# Point mutations in a minibinder against 6-carboxy-5,6,7,8-tetrahydropterin synthase

Target, 6-carboxy-5,6,7,8-tetrahydropterin synthase: MFEITVEATFSSGHYLRNYHGKCENPHGHNYRVLVTLQGKELDESGLLLDFKLLKQVMRPVVNYLDHQMINDLKPFDEVNPSAENLARYFYQETSKQMLEMTNGRVSVKDCVMYETDTSMARYFE

Starting minibinder, 82 residues: RHYNFPPEYLRLFNDLWDEHLKGSENANFSERARRRILAQFYILVRWYKRKYPLSPEELREIGRKILLEIAQEFVENELARR

A model of the two together, with the target as the first chain:
């Protein structure tokens, strides 16, 4: 089994509805997201997937969130934009692309969302 | 990745930065840190401006509070990494 990981960063604001504390007030984070792919077969060049291709897959998701109040965006107008839910969002969006691009040869193993340098959430299925 | 900030937000940010953070012993931020602080500042100040009918004085006061809170979080995060 092979794995590759690519990191991206973006800056966004959020607040957590029904949280009893400081996080109910709007605040910002410089997020760092890691997407890990997995698969059993390398391509003819000996790559699971070119890192540049994974970066290109992540870019629309990053651009959607970047420099936004995430609570104003679907589905986060109804779902709290916690680190957990953001990790799941990246997982689901990038998994659709991996299936389309590789017909199941490569899949998303997990997504990690750092809200700070020391606090992260991981989503996997 | 370059984001083009509207000039009014850049002026407000730079004015508040120069007034409250420039030359401070607790505000020895790298250029990268300053850019990340600016991004968060812009996002939040823009959101408050769109949500509420704020006078220029109220917006500046909200901007000051936002800037200092972000800057404090950057200092705390840097210390936690050590």

The site comprised target strand residues Ser11, Ser12 and His27 to Asn30, loop residues including Tyr15, Pro26, His67, Met69 and Asp117, and the helical Asp72. The starting binder met it mainly through helix 2, with further contacts from its N-terminal loop and helix 3. All structures and binding changes were computed predictions, not measurements. Each mutation was made in the running best, initially the starting binder.

## 1. p.Gln40Lys

Gln40, in binder helix 2, lay against target Gly28, His29 and Asn30. With p.Gln40Lys, the predicted hold on the target was essentially unchanged, and glutamine was kept. Lysine reached the same residues and added a hydrogen bond to Asn30, but exchanging one long polar side chain for another apparently offered no net advantage.

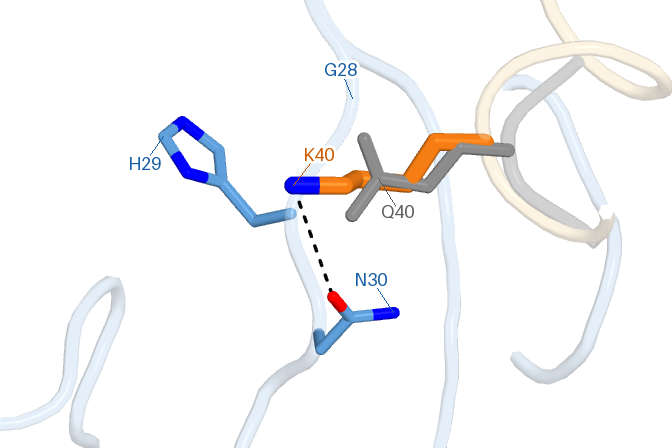
p.Gln40Lys, with the old side chain in gray, the new one in orange and target Gly28, His29 and Asn30 in blue. Here and below, any dashes link polar atoms that lie close in one sampled model; a bond that most other predictions lack is treated as absent in the text.

## 2. p.Phe74Leu

Phe74, in binder helix 3, only grazed target Asn30. Swapped into the running best, leucine did not appreciably alter modelled binding and was not retained. It made no stable target contact, and packing was lost between binder Phe5 and target His67 and between binder Gln40 and target His29 and Asn30, suggesting that these contacts contributed little.

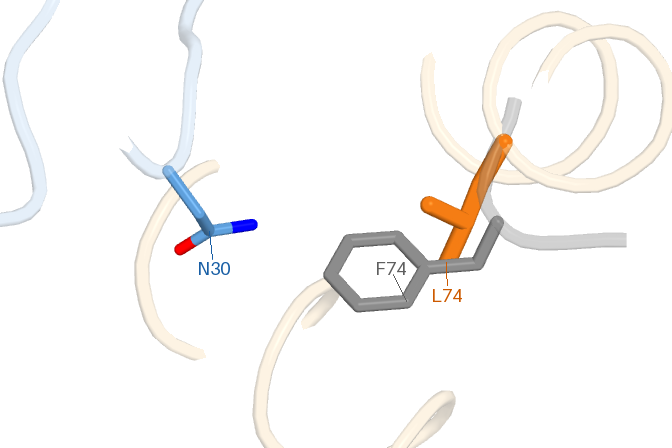
p.Phe74Leu beside target Asn30.

## 3. p.Tyr3Phe

Tyr3, in the binder's N-terminal loop, rested on target His67. Set against the running best, the phenylalanine mutant was indistinguishable in predicted binding, so tyrosine stayed. The new ring still met His67, and the hydroxyl appeared dispensable.

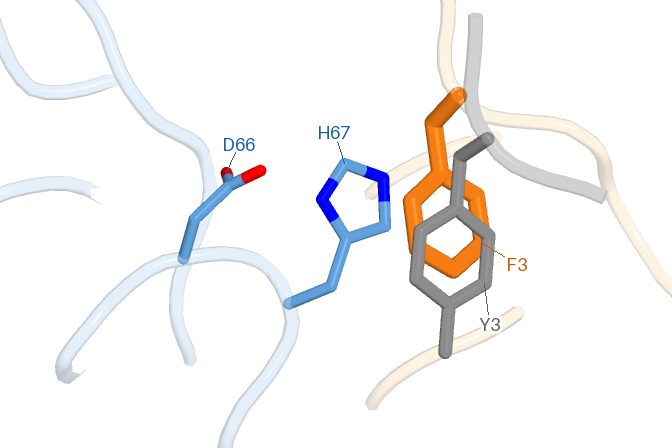
p.Tyr3Phe with target Asp66 and His67.

## 4. p.Ile43Leu

Ile43, in binder helix 2, nestled against target Ser11, Ser12 and His67. The predicted consequence of p.Ile43Leu was weakened binding, and the mutant was dropped. It could not be placed reliably on the target, so its contacts were unknown. Leucine matches isoleucine in size but branches farther from the backbone, which suggested that shape mattered here.

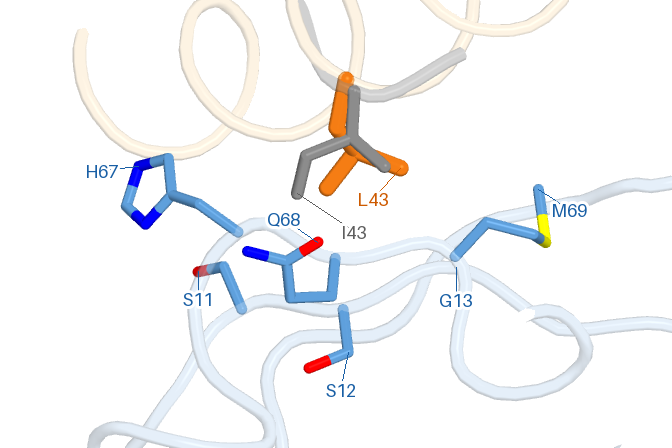
p.Ile43Leu among target Ser11, Ser12, Gly13, His67, Gln68 and Met69.

## 5. p.Ile70His

Ile70, in binder helix 3, had no consistent contact with the target. With p.Ile70His, the modelled hold tightened, and this mutant became the running best. Histidine lay against target His27 and Gly28 and hydrogen-bonded to the Gly28 backbone. Elsewhere, target His67 gained packing from binder Tyr42 while losing it from Phe5 and Ala39, and binder Gln40 ceased packing against target Asn30. The gain probably came from the imidazole, which could both cover the strand and pair with backbone left accessible by glycine.

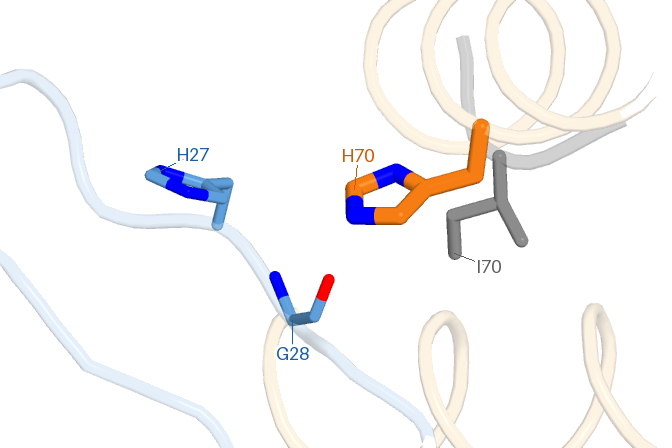
p.Ile70His with target His27 and Gly28.

## 6. p.Ala39Gln

Ala39, in binder helix 2, now only brushed target Ser11 and His67. Introduced into the running best, glutamine left computed binding about the same and was not kept. It made glancing contacts with target Ser11 and Asn30, suggesting room for a longer neutral side chain but little for it to grip.

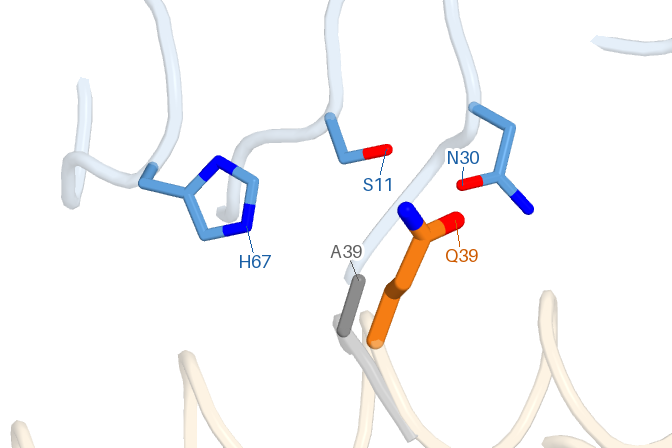
p.Ala39Gln near target Ser11, Asn30 and His67.

## 7. p.Phe5Tyr

Phe5, in the binder's N-terminal loop, was in marginal contact with target His67. Compared with the running best, the tyrosine mutant showed superior predicted binding and was carried forward with His70. Tyr5 both packed against His67 and hydrogen-bonded to it. The added hydroxyl probably gave a loosely placed ring a defined anchor on the target histidine.

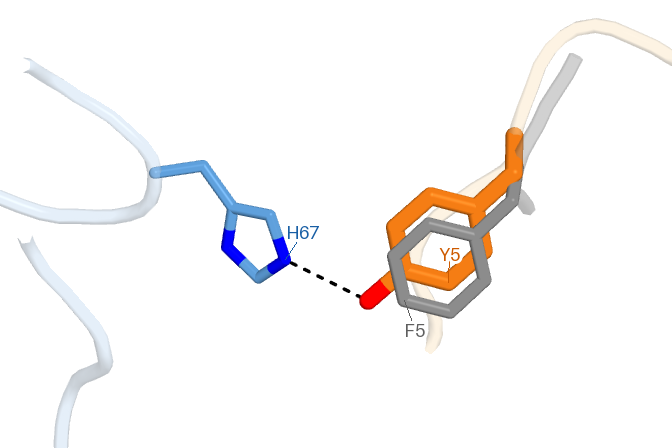
p.Phe5Tyr beside target His67.

## 8. p.Tyr3Leu

Binder Tyr3 still leaned on target His67. The computed consequence of p.Tyr3Leu was preserved binding, and the running best stood. Leucine had no lasting target contact. Taken with the phenylalanine mutant, this implied that neither the hydroxyl nor the ring at this loop position was essential.

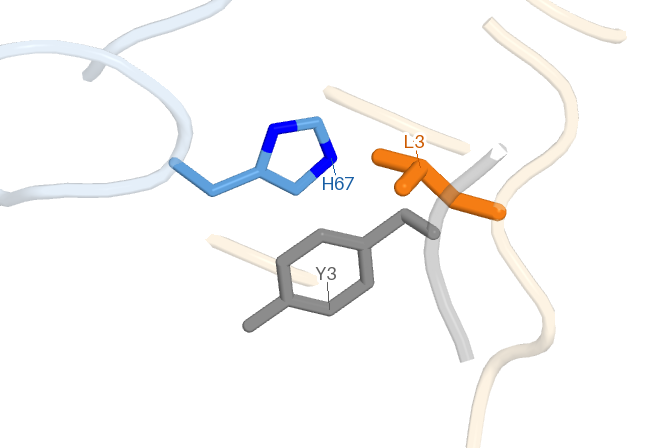
p.Tyr3Leu with target His67.

## 9. p.Glu73Ser

In the running best, Glu73 of binder helix 3 touched target His27 and hydrogen-bonded to it. With p.Glu73Ser, the expected hold was about the same, and glutamate remained. The shorter serine lost both interactions. They may have been worth little because a surface glutamate can bond to water about as readily as to the target.

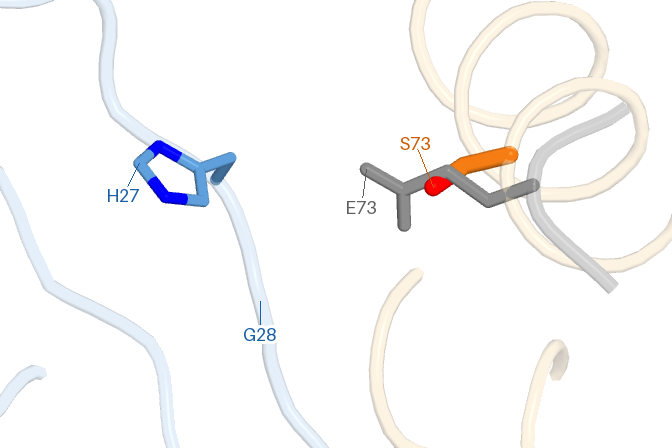
p.Glu73Ser near target His27 and Gly28.

## 10. p.Trp47Leu

Trp47, in binder helix 2, spanned target Tyr15, Pro26 and Met69 and hydrogen-bonded to target Asp72. Placed in the running best, leucine severely impaired predicted binding and was rejected. Only the Pro26 contact survived. Although hydrophobic, leucine has neither the broad face of the indole nor its NH donor, and the combined loss probably explained the large effect.

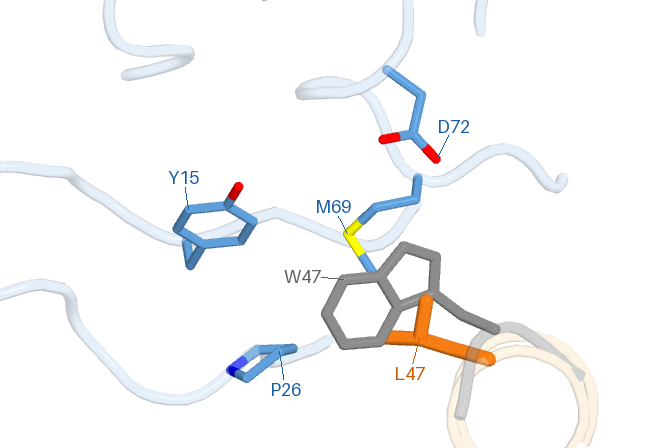
p.Trp47Leu among target Tyr15, Pro26, Met69 and Asp72.

## 11. p.Ala39Lys

Binder Ala39 sat just within reach of target Ser11 and His67. Set against the running best, the lysine mutant was inferior in modelled binding and was discarded. Lysine packed against Ser11, but binder Tyr5 lost its packing on His67. Because glutamine had been tolerated, the positive charge or longer reach of lysine seemed a likelier cause than added bulk alone.

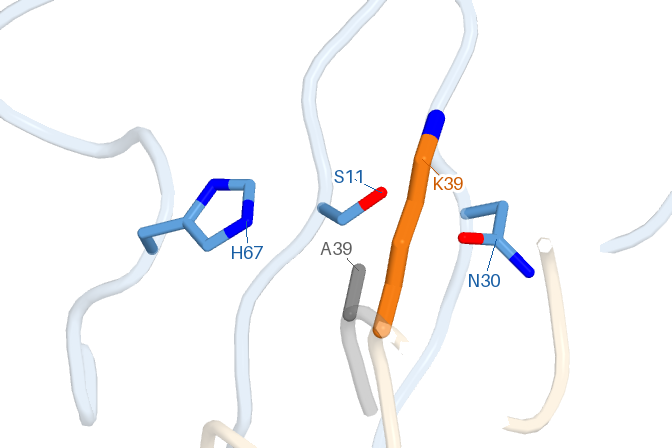
p.Ala39Lys with target Ser11, Asn30 and His67.

## 12. p.Glu73Asn

Binder Glu73, with its packing and hydrogen bond to target His27, was replaced by a shorter, neutral amide. The predicted consequence was preserved binding, and the mutation was not adopted. Asparagine made no persistent target contact, and binder His70 also lost a hydrogen bond it had been making to His27. Neither bond to this target histidine appeared critical.

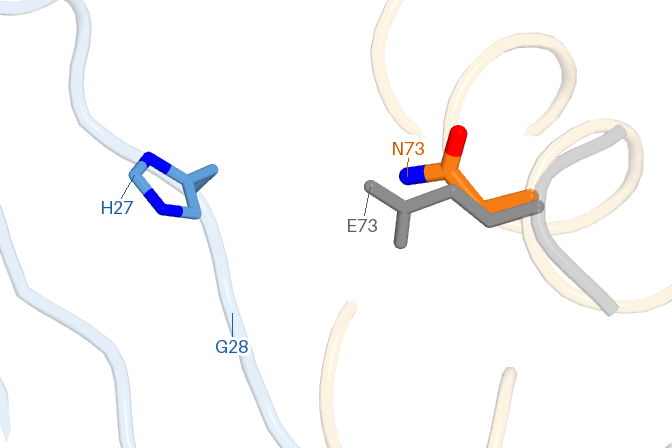
p.Glu73Asn beside target His27 and Gly28.

## 13. p.Leu44Phe

Leu44, in binder helix 2, lay on target Pro26 and His27. With p.Leu44Phe, the computed hold loosened, so leucine was retained. The ring additionally reached target Gly13, Gly28 and Met69, and binder Ala39 regained packing against target His67. However, binder His70 lost its packing on His27 and its hydrogen bonds to His27 and the Gly28 backbone. The larger side chain probably crowded His70, costing more than the new contacts returned.

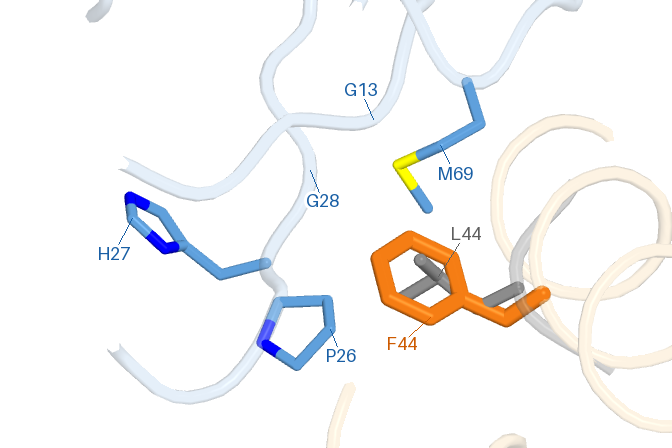
p.Leu44Phe among target Gly13, Pro26, His27, Gly28 and Met69.

## 14. p.Gln40Val

Binder Gln40 now rested on target Gly28 and His29, with hydrogen bonds to the His29 backbone and to target Asn30. Swapped into the running best, valine boosted predicted binding and was carried forward with Tyr5 and His70. It kept the packing but neither hydrogen bond, while the backbone of binder Arg36 gained one to Asn30. A compact, nonpolar side chain may have fitted the strand better than the long, flexible glutamine or lysine, with less cost in shedding water.

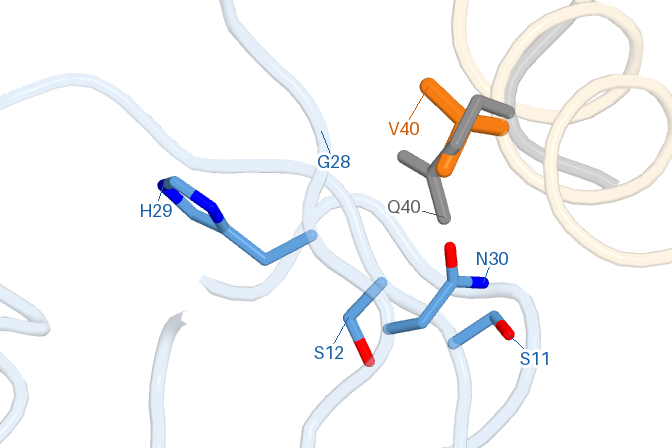
p.Gln40Val with target Ser11, Ser12, Gly28, His29 and Asn30.

## 15. p.Ile43Phe

Binder Ile43 still occupied the space bounded by target Ser11, Ser12 and His67. Compared with the running best, the phenylalanine mutant was far inferior in predicted binding and was rejected. It kept those contacts and extended to target Gly13 and Gly28, but binder Tyr5 no longer packed against His67. As with leucine, the result suggested a space closely matched to isoleucine, which the ring probably overfilled.

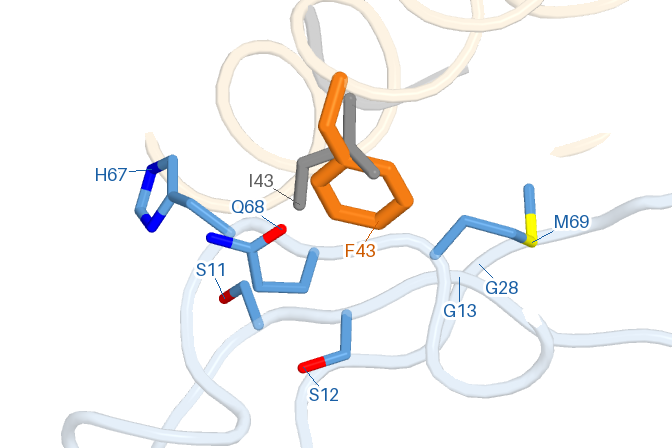
p.Ile43Phe among target Ser11, Ser12, Gly13, Gly28, His67, Gln68 and Met69.

## 16. p.Arg1Asn

Arg1, at the tip of the binder's N-terminal loop, had no stable partner on the target. The modelled consequence of p.Arg1Asn was preserved binding, and arginine stayed. Asparagine found no partner either, so this side chain's charge seemed unimportant.

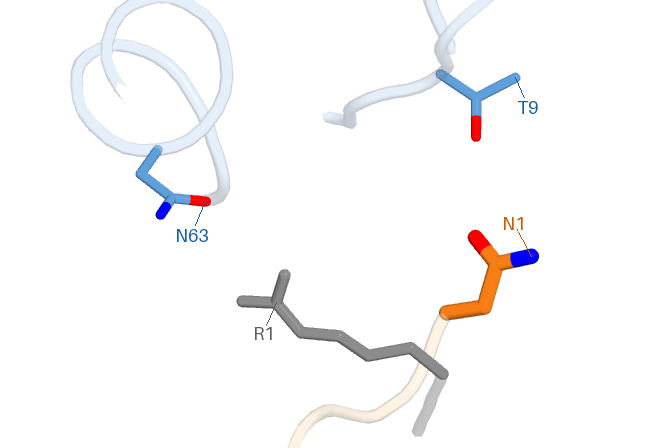
p.Arg1Asn with target Thr9 and Asn63.

## 17. p.Ala39His

Binder Ala39 lightly touched target Ser11, Asn30 and His67. With p.Ala39His, the predicted hold was effectively unchanged, and alanine was kept. Histidine packed against His67, and binder Tyr3 gained a hydrogen bond to target Asp66, without evident benefit. Tolerance of a ring again suggested that bulk alone had not been the difficulty with lysine.

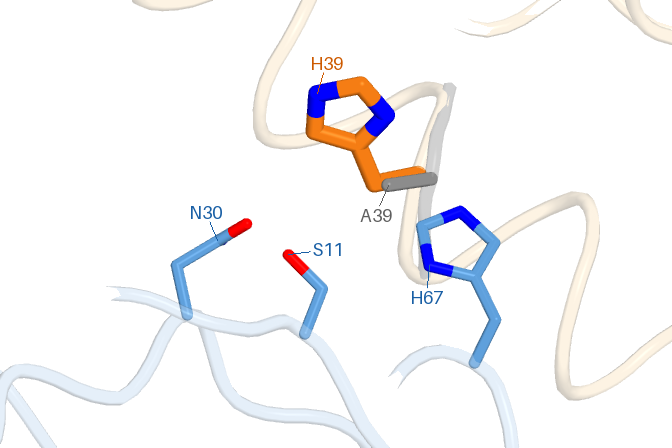
p.Ala39His near target Ser11, Asn30 and His67.

## 18. p.Arg1Pro

Binder Arg1, still without a regular target contact, was changed to the conformationally restricted proline. In the running best, this mutation did not noticeably alter computed binding and was not retained. Proline also stayed unengaged, consistent with a terminus outside the interface.

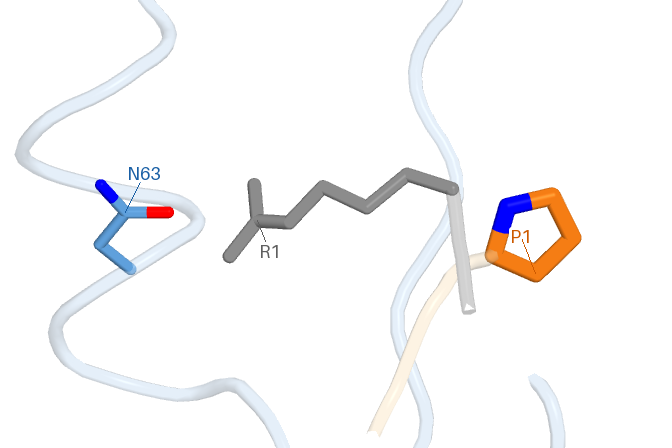
p.Arg1Pro with target Asn63.

## 19. p.Leu44Ser

Binder Leu44, seated on target Pro26 and His27, was replaced by a small polar residue. Set against the running best, the serine mutant was inferior in expected binding and was dropped. Serine merely skimmed target His27 and Gly28, and binder Trp47 lost its hydrogen bond to target Asp72. Leucine thus appeared large enough to cover Pro26 and support Trp47, yet small enough to avoid the crowding attributed to phenylalanine.

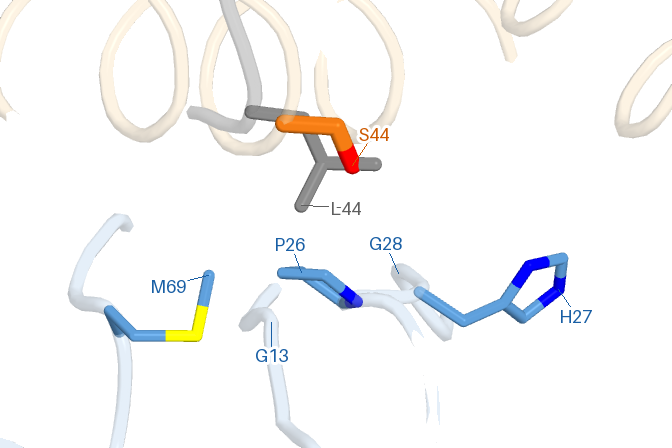
p.Leu44Ser among target Gly13, Pro26, His27, Gly28 and Met69.

## The final design and the target's preferences

The best design carried p.Phe5Tyr + p.Gln40Val + p.Ile70His, and its predicted binding was far better than that of the starting binder.

Final sequence: RHYNYPPEYLRLFNDLWDEHLKGSENANFSERARRRILAVFYILVRWYKRKYPLSPEELREIGRKILLEHAQEFVENELARR

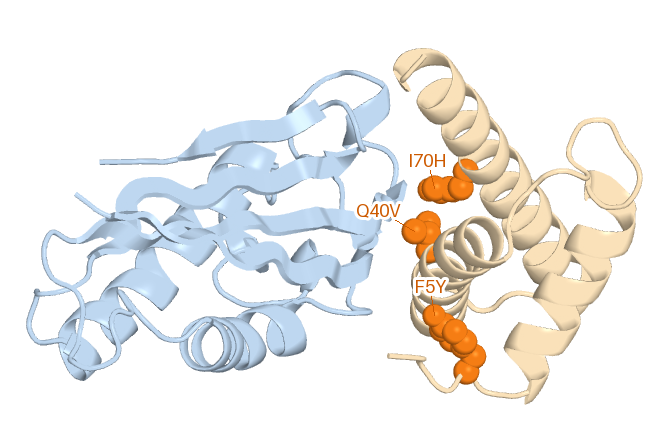
The final complex, with the target in pale blue, the binder in pale orange and the side chains of binder Tyr5, Val40 and His70 as orange spheres.

The predictions favored a closely fitted hydrophobic face on binder helix 2. This meant a compact valine at 40 against target Gly28 and His29, isoleucine at 43 against target Ser11, Ser12 and His67, and a medium-sized leucine at 44 on target Pro26 and His27. At 47 they favored tryptophan, covering target Tyr15, Pro26 and Met69 and bonding to Asp72. On the flanks, they favored rings able to both pack and hydrogen-bond: binder Tyr5 at target His67, and binder His70 at target His27 and Gly28. Binder Arg46 bonded to the target His67 backbone, and binder Arg36 and Arg81 formed salt bridges with target Asp117, but their importance was untested.

Binder positions 1, 3, 73 and 74 tolerated the substitutions tried, as did 39 except for lysine. The predictions disfavored leucine at 47, leucine or phenylalanine at 43, and phenylalanine or serine at 44. Extra contacts alone were a poor guide, since larger side chains that disturbed binder Tyr5 or His70 lowered predicted binding even when they touched more of the target.